Our target is UPF0145 protein Ping_0381, from Psychromonas ingrahamii.

Target sequence: MIYSTTETIPGKEITEIVGVVTGNVVQAKHIGRDIMAGLKSIVGGEIRGYTEMLTEARDLAIQRLVASANEKGADAVVGIRFTTSAIMDGSSEIMAFGTAVKLKK

The site is mostly helical, with a strand and loop alongside, and mixes hydrophobic side chains with glycines and charged residues. We approach it with a nanobody, numbered sequentially along its chain.

Starting nanobody: QVQLQESGGGLVQPGGSLRLSCAASGSISGIFVMGWYRQAPGKQRELVAAIYKSGSTRYADSVKGRFTISRDNAKNTVYLQMNSLKPEDTAVYYCTANSLLDNKQYWGQGTQVTVSS

Co-folded model of the target and the binder:
């Protein structure tokens, strides 16, 4: 499935808006805390373990967004954006959202 | 659910080498980091090494330059090459994996490494 942050797809014509689709990942504060804490102390100053985890979380959020669009019979998702929010007890959410569309055959 | 199976432990003389393996199976697509912990008798578990899905690696100060973590993505297997082993490296070594699919850390059963004359 084609997905992009742009509102259009080069060489394709959008024929129908299927709807808004989302995909999210909730990251529990305590997931892998021992690994993250141990890794921070090795280098000092930079929390690179969280950077790696957030990269995978964004990829998973996109996978879930695409799965939602597929379930709704879309051909593509356009206008993809990310947002984050804090949840109680220090957990966080990364959400991808966009517009699921059909393309002219 | 992720299953982790360690192998490669054993008895080795000081200065020797061992290679630990950890094969992951099950719902492995959400794993973003795998690593090794060790626990010596009467001590707390400590992180030894970690490898991220990106290939980035991290090591405890006590093993830097002696241990190398690597991954074979085709086999879903992580390796710990342990060189220049010391008696202080004697411990049960545990493979771990952290998954974003369910926000859980998974542990293997552990493999004993003994460094002694």
């Amino acid at each position: 499935m084609i997905y992009s942050t742009t509102e259009t797809i080069p060489g394709k014509e959008i024929t129908e808006i299927v709807g808004v689709v989302t995909g999210n990942v909730v990251q529990a504060k305590h997931i892998g805390r021992d690994i993250m804490a141990g890794l921070k102390s090795i280098v000092g100053g930079e929390i690179r373990g969280y950077t790696e985890m957030l990269t995978e979380a964004r990829d998973l959020a996109i996978q879930r967004l695409v799965a939602s669009a597929n379930e709704k019979g879309a051909d593509a998702v356009v206008g993809i954006r990310f947002t984050t929010s804090a949840i109680m007890d220090g957990s966080s959410e990364i959400m991808a959202f966009g517009t699921a569309v059909k393309l002219k055959k | 659910q992720v299953q982790l199976q360690e192998s490669g432990g054993g008895l080795v003389q000081p200065g020797g080498s061992l290679r630990l393996s950890c094969a992951a199976s099950g719902s492995i697509s959400g794993i973003f980091v795998m690593g090794w912990y060790r626990q010596a008798p009467g001590k707390q578990r400590e992180l030894v090494a970690a490898i991220y899905k990106s290939g980035s690696t991290r090591y405890a100060d006590s093993v830097k330059g002696r241990f190398t973590i690597s991954r074979d993505n085709a086999k879903n297997t992580v390796y710990l090459q342990m060189n220049s082993l010391k008696p202080e490296d004697t411990a049960v070594y545990y493979c771990t994996a952290n998954s974003l699919l369910d926000n859980k850390q998974y542990w293997g059963q552990g493999t004993q490494v003994t460094v002694s004359s």

At the outset, the nanobody's framework rests on the target's I35, G38 and L39. CDR1 meets the target's I31, M53 and E56, CDR2 lies by its R48, G49, E52 and E56, and CDR3 reaches its V26, A28, E56 and A57.

Every structure and binding change we discuss is a computer prediction of the interface, with nothing measured. Each candidate edits the baseline, meaning the best nanobody so far, and is compared with it.

## Candidate 1: F32N

We begin in CDR1 with F32N, and the modelled interface deteriorates. The phenylalanine lies against the target's I31, M53 and E56, whereas the asparagine variant has no reliable placement. A small polar amide is probably a poor substitute for a ring on this largely hydrophobic patch. We keep F32.

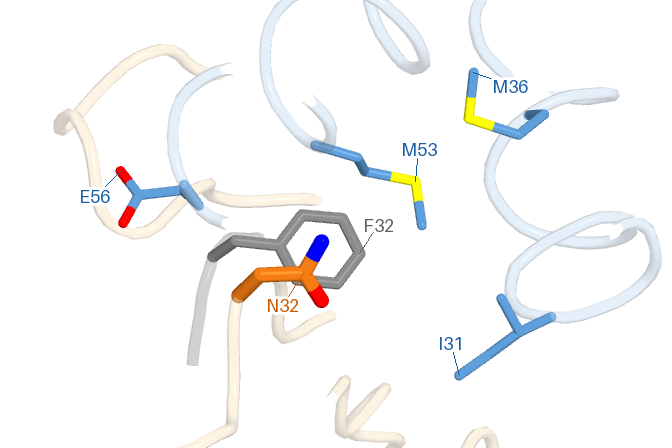
F32N beside the target's I31, M36, M53 and E56, with the old side chain in gray, the new one in orange and target residues in blue. These views use one predicted model apiece and draw its polar contacts as dashes; the text goes by what most predictions agree on, which may be fewer bonds.

## Candidate 2: Y52K

Y52K, in CDR2, is predicted to be deleterious. The tyrosine covers the target's G49 and E52, and with lysine the docking becomes uncertain. Glycine leaves helix backbone exposed, which may suit a flat ring better than a flexible, charged chain. Tyrosine stays.

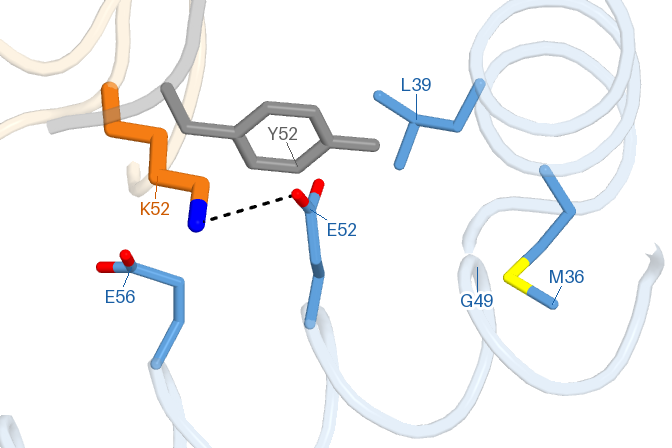
Y52K with the target's M36, L39, G49, E52 and E56.

## Candidate 3: S54R

Further along CDR2, S54R comes out neutral in the prediction. Serine hydrogen-bonds to the target's E52. Arginine gives that up, leans on the target's T55 and forms salt bridges with its E56 and D59. The gains and the loss may cancel, and the baseline stands.

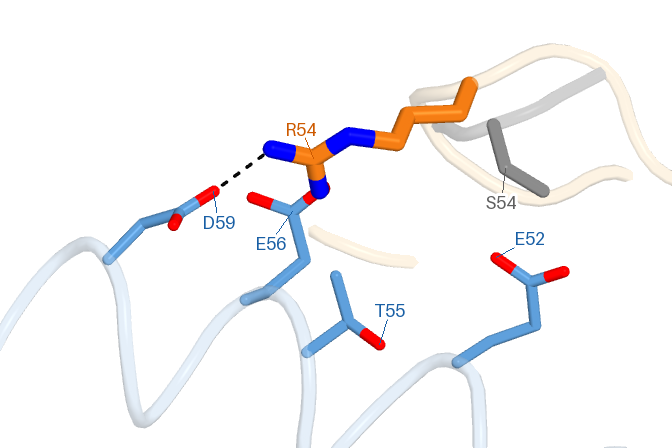
S54R with the target's E52, T55, E56 and D59.

## Candidate 4: S54Y+N103L

With S54Y+N103L, the modelled interface deteriorates. The nanobody's S54 had its hydrogen bond to the target's E52, while N103, in CDR3, bonded to the backbone of the target's V26 and touched its A28. Leucine's side chain cannot make such a bond, but the variant has no dependable pose and we cannot apportion the blame. Neither edit is kept.

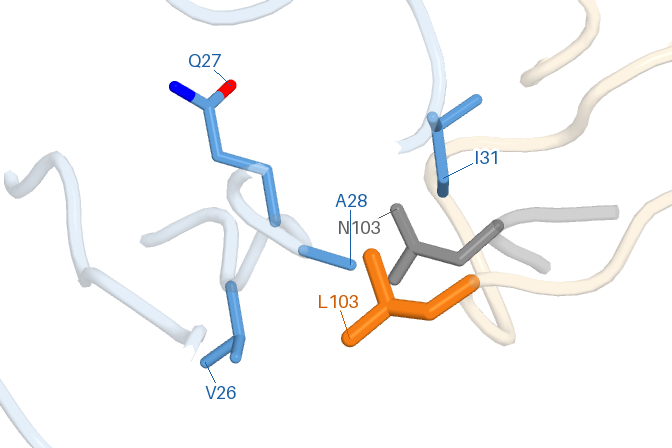
The N103L edit with the target's V26, Q27, A28 and I31.

## Candidate 5: Y52D

The prediction for Y52D is deleterious. The ring over the target's G49 and E52 is gone, and no convincing arrangement emerges. Aspartate might be repelled by that glutamate, but lysine also fared poorly, so losing the ring is the simpler explanation. We retain tyrosine.

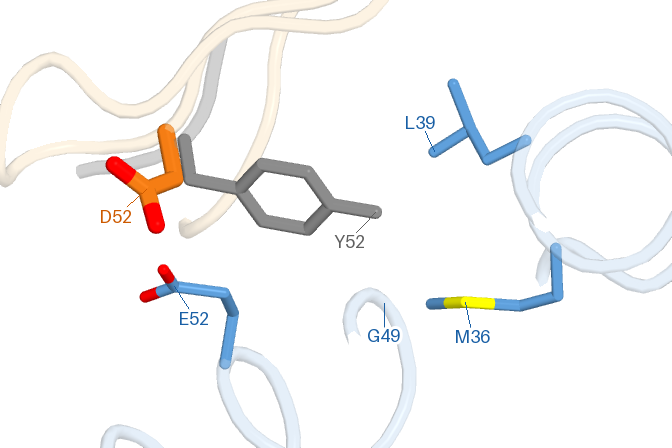
Y52D, laid onto the earlier design's pose, with the target's M36, L39, G49 and E52.

## Candidate 6: S56W

When we make S56W in CDR2, the modelled interface improves. Serine offered a hydrogen bond to the target's E52, whereas tryptophan spreads across its G45, R48, G49 and E52. The glycines plausibly leave room for the broad indole to lie against the helix.

Elsewhere, the nanobody's R58 moves away from the target's R48, easing an encounter between positive charges. The nanobody's Y37 also bonds to the backbone of the target's D34, and its A50 meets the target's I35. S56W joins the baseline.

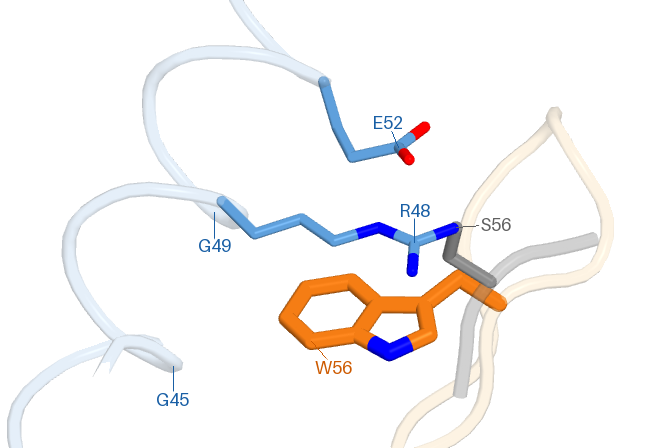
S56W with the target's G45, R48, G49 and E52.

## Candidate 7: Y52K

We revisit Y52K on this baseline, and the modelled interface deteriorates sharply. Tyrosine's contact with the target's G49 and E52 again gives way to an uncertain pose. The nearby tryptophan apparently cannot make up for the missing ring, and lysine is set aside.

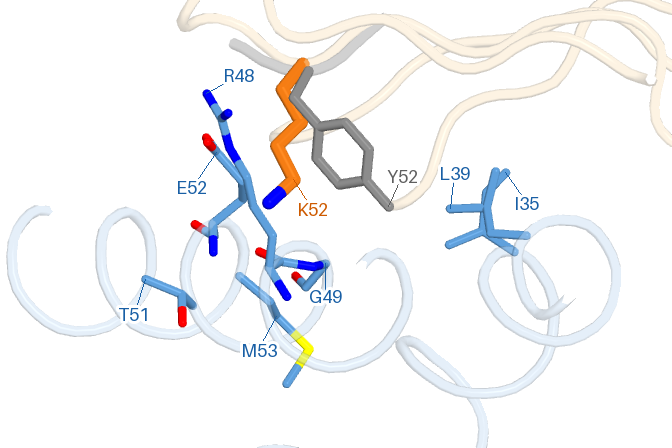
Y52K, laid onto the earlier design's pose, with target residues including I35, L39, R48, G49 and E52.

## Candidate 8: W56D

W56D is predicted to be deleterious. Aspartate touches the target's R48 and makes a salt bridge with it, but abandons its G45, G49 and E52. Among other shifts, the nanobody's Y37 and N98 lose their hydrogen bonds to the target's backbone. Covering this surface seems to matter more than pairing with its charge, so tryptophan remains.

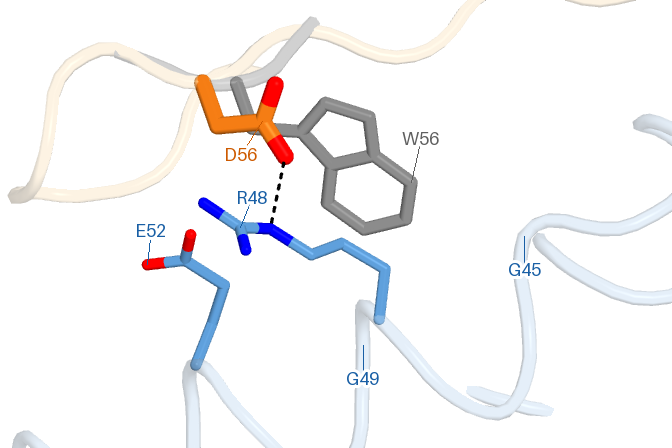
W56D with the target's G45, R48, G49 and E52.

## Candidate 9: W56S+Q105L

For W56S+Q105L, the modelled interface deteriorates severely, and the nanobody can no longer be placed with confidence. Serine removes the ring from the target's G45, R48, G49 and E52. Leucine replaces a CDR3 glutamine that only grazes the target's I31, D34 and I35.

Notice that this is simply the starting nanobody plus Q105L. Since the start does have a defined pose, leucine may add harm of its own, though the glutamine's faint contacts do not tell us why. We keep neither edit.

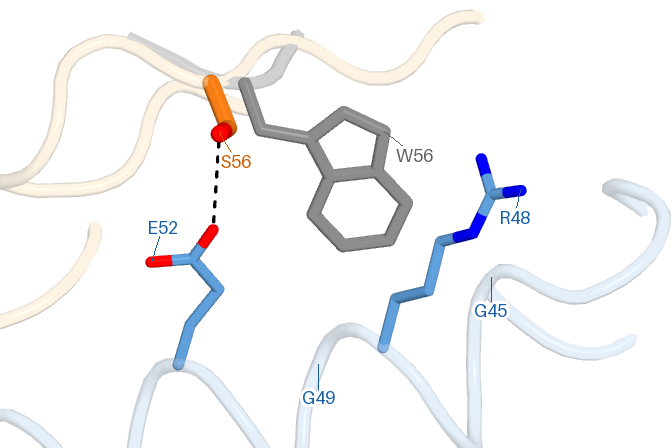
The W56S edit with the target's G45, R48, G49 and E52.

## Candidate 10: L101Y

In CDR3, L101Y is predicted to be beneficial. Leucine reaches only the target's L60. Tyrosine keeps that contact and extends to the target's R64, with a backbone hydrogen bond as well. The nanobody's S29 also gains a hydrogen bond to the target's Q63.

A few contacts around the target's I31, D34 and I35 drop away, but the larger side chain's reach along the helix appears to outweigh them. We carry L101Y forward.

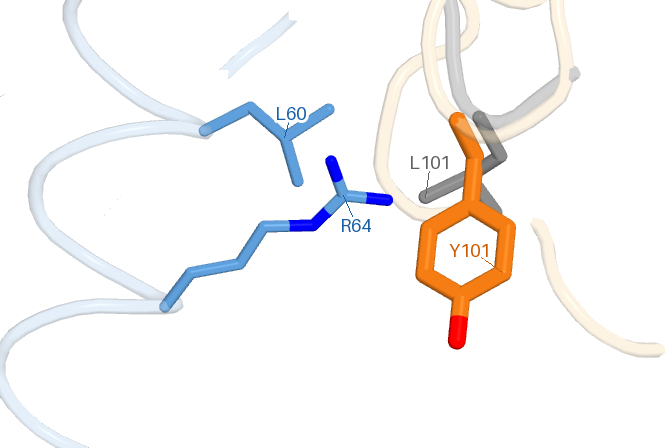
L101Y with the target's L60 and R64.

## Candidate 11: Y52F

Back in CDR2, the modelled interface improves with Y52F. Phenylalanine still covers the target's G49 and E52, and now also meets its I35 and L39. Removing the hydroxyl probably lets the ring settle against those hydrophobic side chains.

Around it, the nanobody's A50 regains the target's I35, and its R58 touches the target's G38. The nanobody's W56 picks up the target's L39 as framework L47 lets go. Y52F enters the baseline.

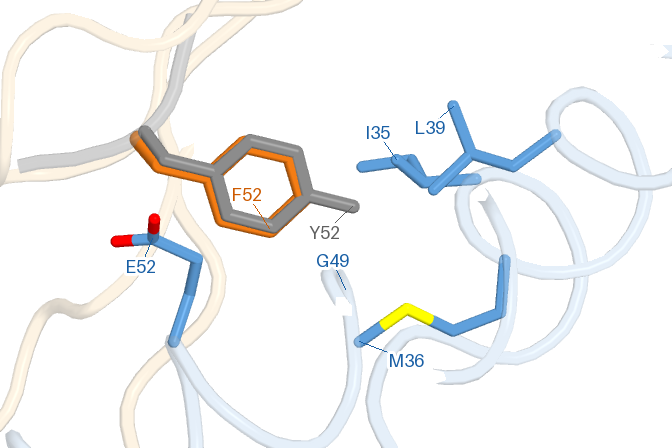
Y52F with the target's I35, M36, L39, G49 and E52.

## Candidate 12: L100I+Y101M

The CDR3 pair L100I+Y101M is predicted to be strongly deleterious. Isoleucine keeps leucine's contacts with the target's Q27, M53 and A57, but loses its E56. Methionine holds the target's L60 but no longer engages its R64.

CDR1 loosens too, with the nanobody's S29 and G30 losing their hydrogen bonds to the target's Q63 and E56. Either the altered branching or the lost ring could be responsible, and both edits are dropped.

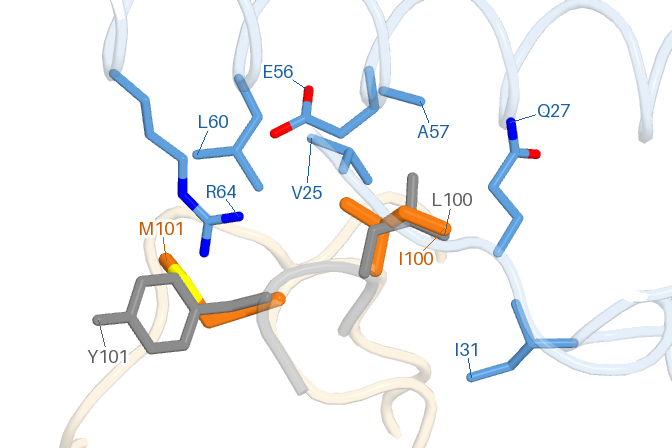
L100I+Y101M with target residues including Q27, E56, A57, L60 and R64.

## Candidate 13: S54K

S54K makes the modelled interface deteriorate. Serine's hydrogen bond to the target's E52 disappears, and lysine merely brushes that glutamate and the target's T55. The nanobody's W56 loses touch with the same glutamate. Unlike arginine earlier, lysine finds no salt bridges, which may leave the loss unpaid. Serine stays.

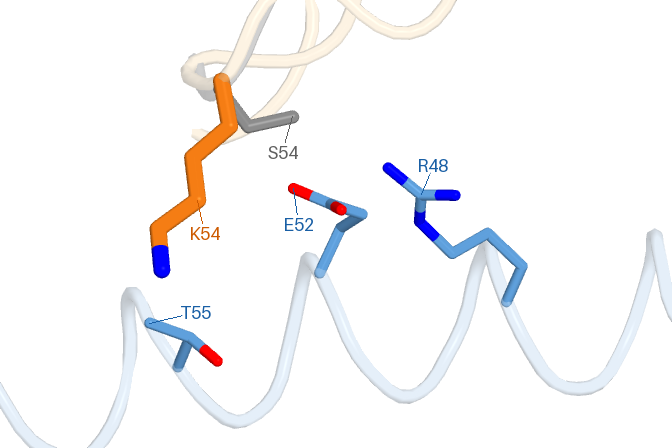
S54K with the target's R48, E52 and T55.

## Candidate 14: R58M+N98D

Together, R58M+N98D are predicted to be beneficial. In CDR2, methionine lies against the target's G38 and L39 just as arginine did, without bringing a charge to that nonpolar surface. In CDR3, aspartate keeps asparagine's contact with the target's I31 and adds a hydrogen bond to the backbone of its G32.

The nanobody's W56 slips off the target's G49 along the way. Either edit could account for the net gain, and both go into the baseline.

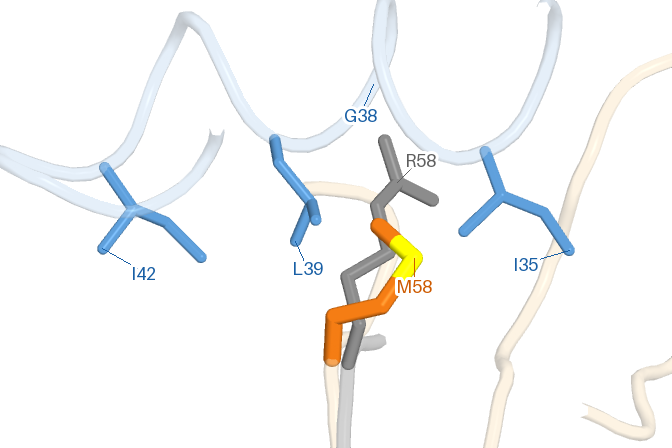
The R58M edit with the target's I35, G38, L39 and I42.

## Candidate 15: I28T

With I28T in CDR1, the modelled interface is essentially unchanged. Neither isoleucine nor threonine makes lasting contact with the target, which probably explains the indifference. The baseline keeps isoleucine.

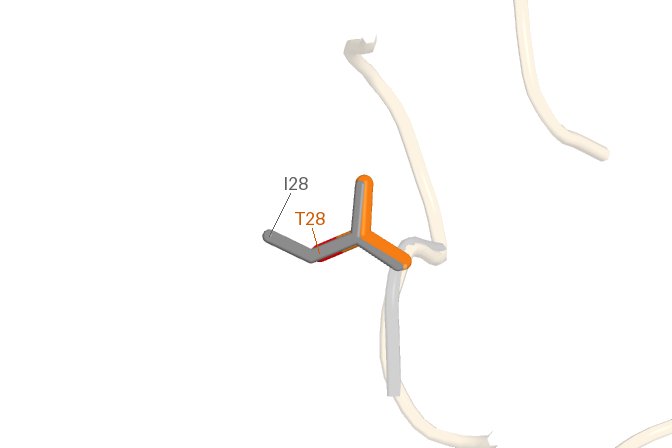
I28T, with no target residue close enough to be drawn.

## Candidate 16: Y101R

Y101R is predicted to be neutral. Arginine still rests on the target's L60, but gives up the packing and backbone hydrogen bond with its R64 and brings a positive charge near it. These contacts do not explain the tie, and they caution us against treating that hydrogen bond as essential. We stay with tyrosine.

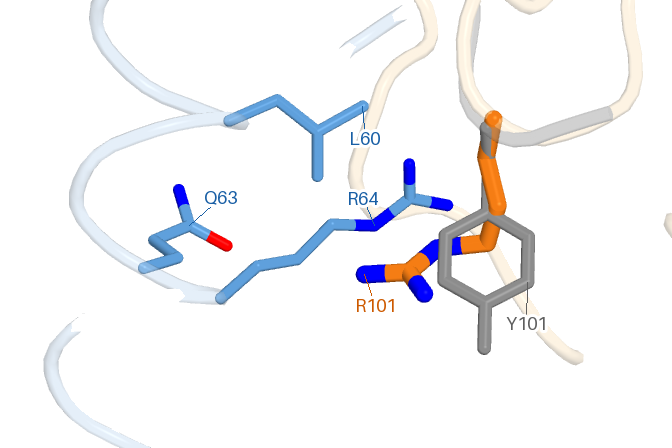
Y101R with the target's L60, Q63 and R64.

## Candidate 17: F52L

With F52L, the modelled interface deteriorates markedly. Leucine touches the target's R48 and E52 but loses its I35, L39 and G49. The nanobody's Y37 also stops packing against the target's D34, and a new backbone hydrogen bond from the nanobody's S54 to the target's E52 does not compensate. Hydrophobicity alone seems insufficient here without the shape of a ring. Phenylalanine stays.

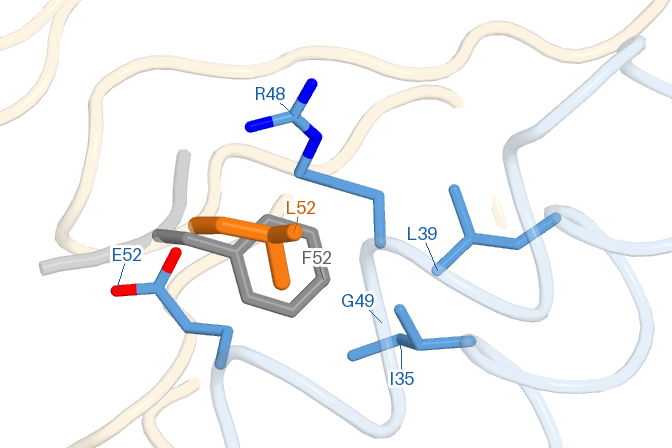
F52L with the target's I35, L39, R48, G49 and E52.

## What the target wants

The best design overall is candidate 14, carrying Y52F+S56W+R58M+N98D+L101Y. Its modelled interface is confidently placed and greatly improved over the start.

Final nanobody: QVQLQESGGGLVQPGGSLRLSCAASGSISGIFVMGWYRQAPGKQRELVAAIFKSGWTMYADSVKGRFTISRDNAKNTVYLQMNSLKPEDTAVYYCTADSLYDNKQYWGQGTQVTVSS

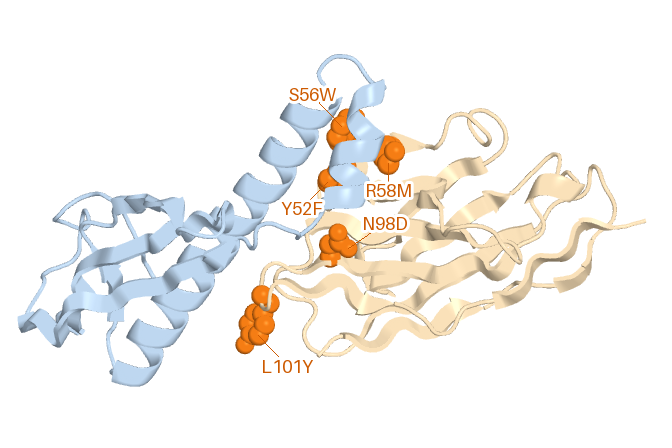
The whole final complex, with the target in pale blue, the nanobody in pale orange and the side chains that differ from the start as orange spheres.

The predictions favor aromatic rings on the target's hydrophobic and glycine-bearing surfaces. Nanobody position 52 prefers phenylalanine, bridging the target's I35, L39, G49 and E52. Position 56 prefers tryptophan, across the target's L39, G45, R48 and E52. The nanobody's F32 covers the target's I31, M53 and E56.

In CDR3, the predictions favor keeping L100 against the target's M53 and A57, with a large side chain at 101 on the target's L60, where tyrosine and arginine do about equally well. The nanobody's M58 and D98 are supported as a pair. Around this packing, the nanobody's S54 hydrogen-bonds to the target's E52, its K53 pairs with the target's E56, and its N103 bonds to the backbone of the target's V26 and A28.

On the nanobody, the predictions argue against lysine, aspartate or leucine at 52, serine or aspartate at 56, asparagine at 32 and lysine at 54, as well as the combinations S54Y+N103L, W56S+Q105L and L100I+Y101M. Above all, they favor keeping broad coverage of the helical surface over trading a ring for a charge.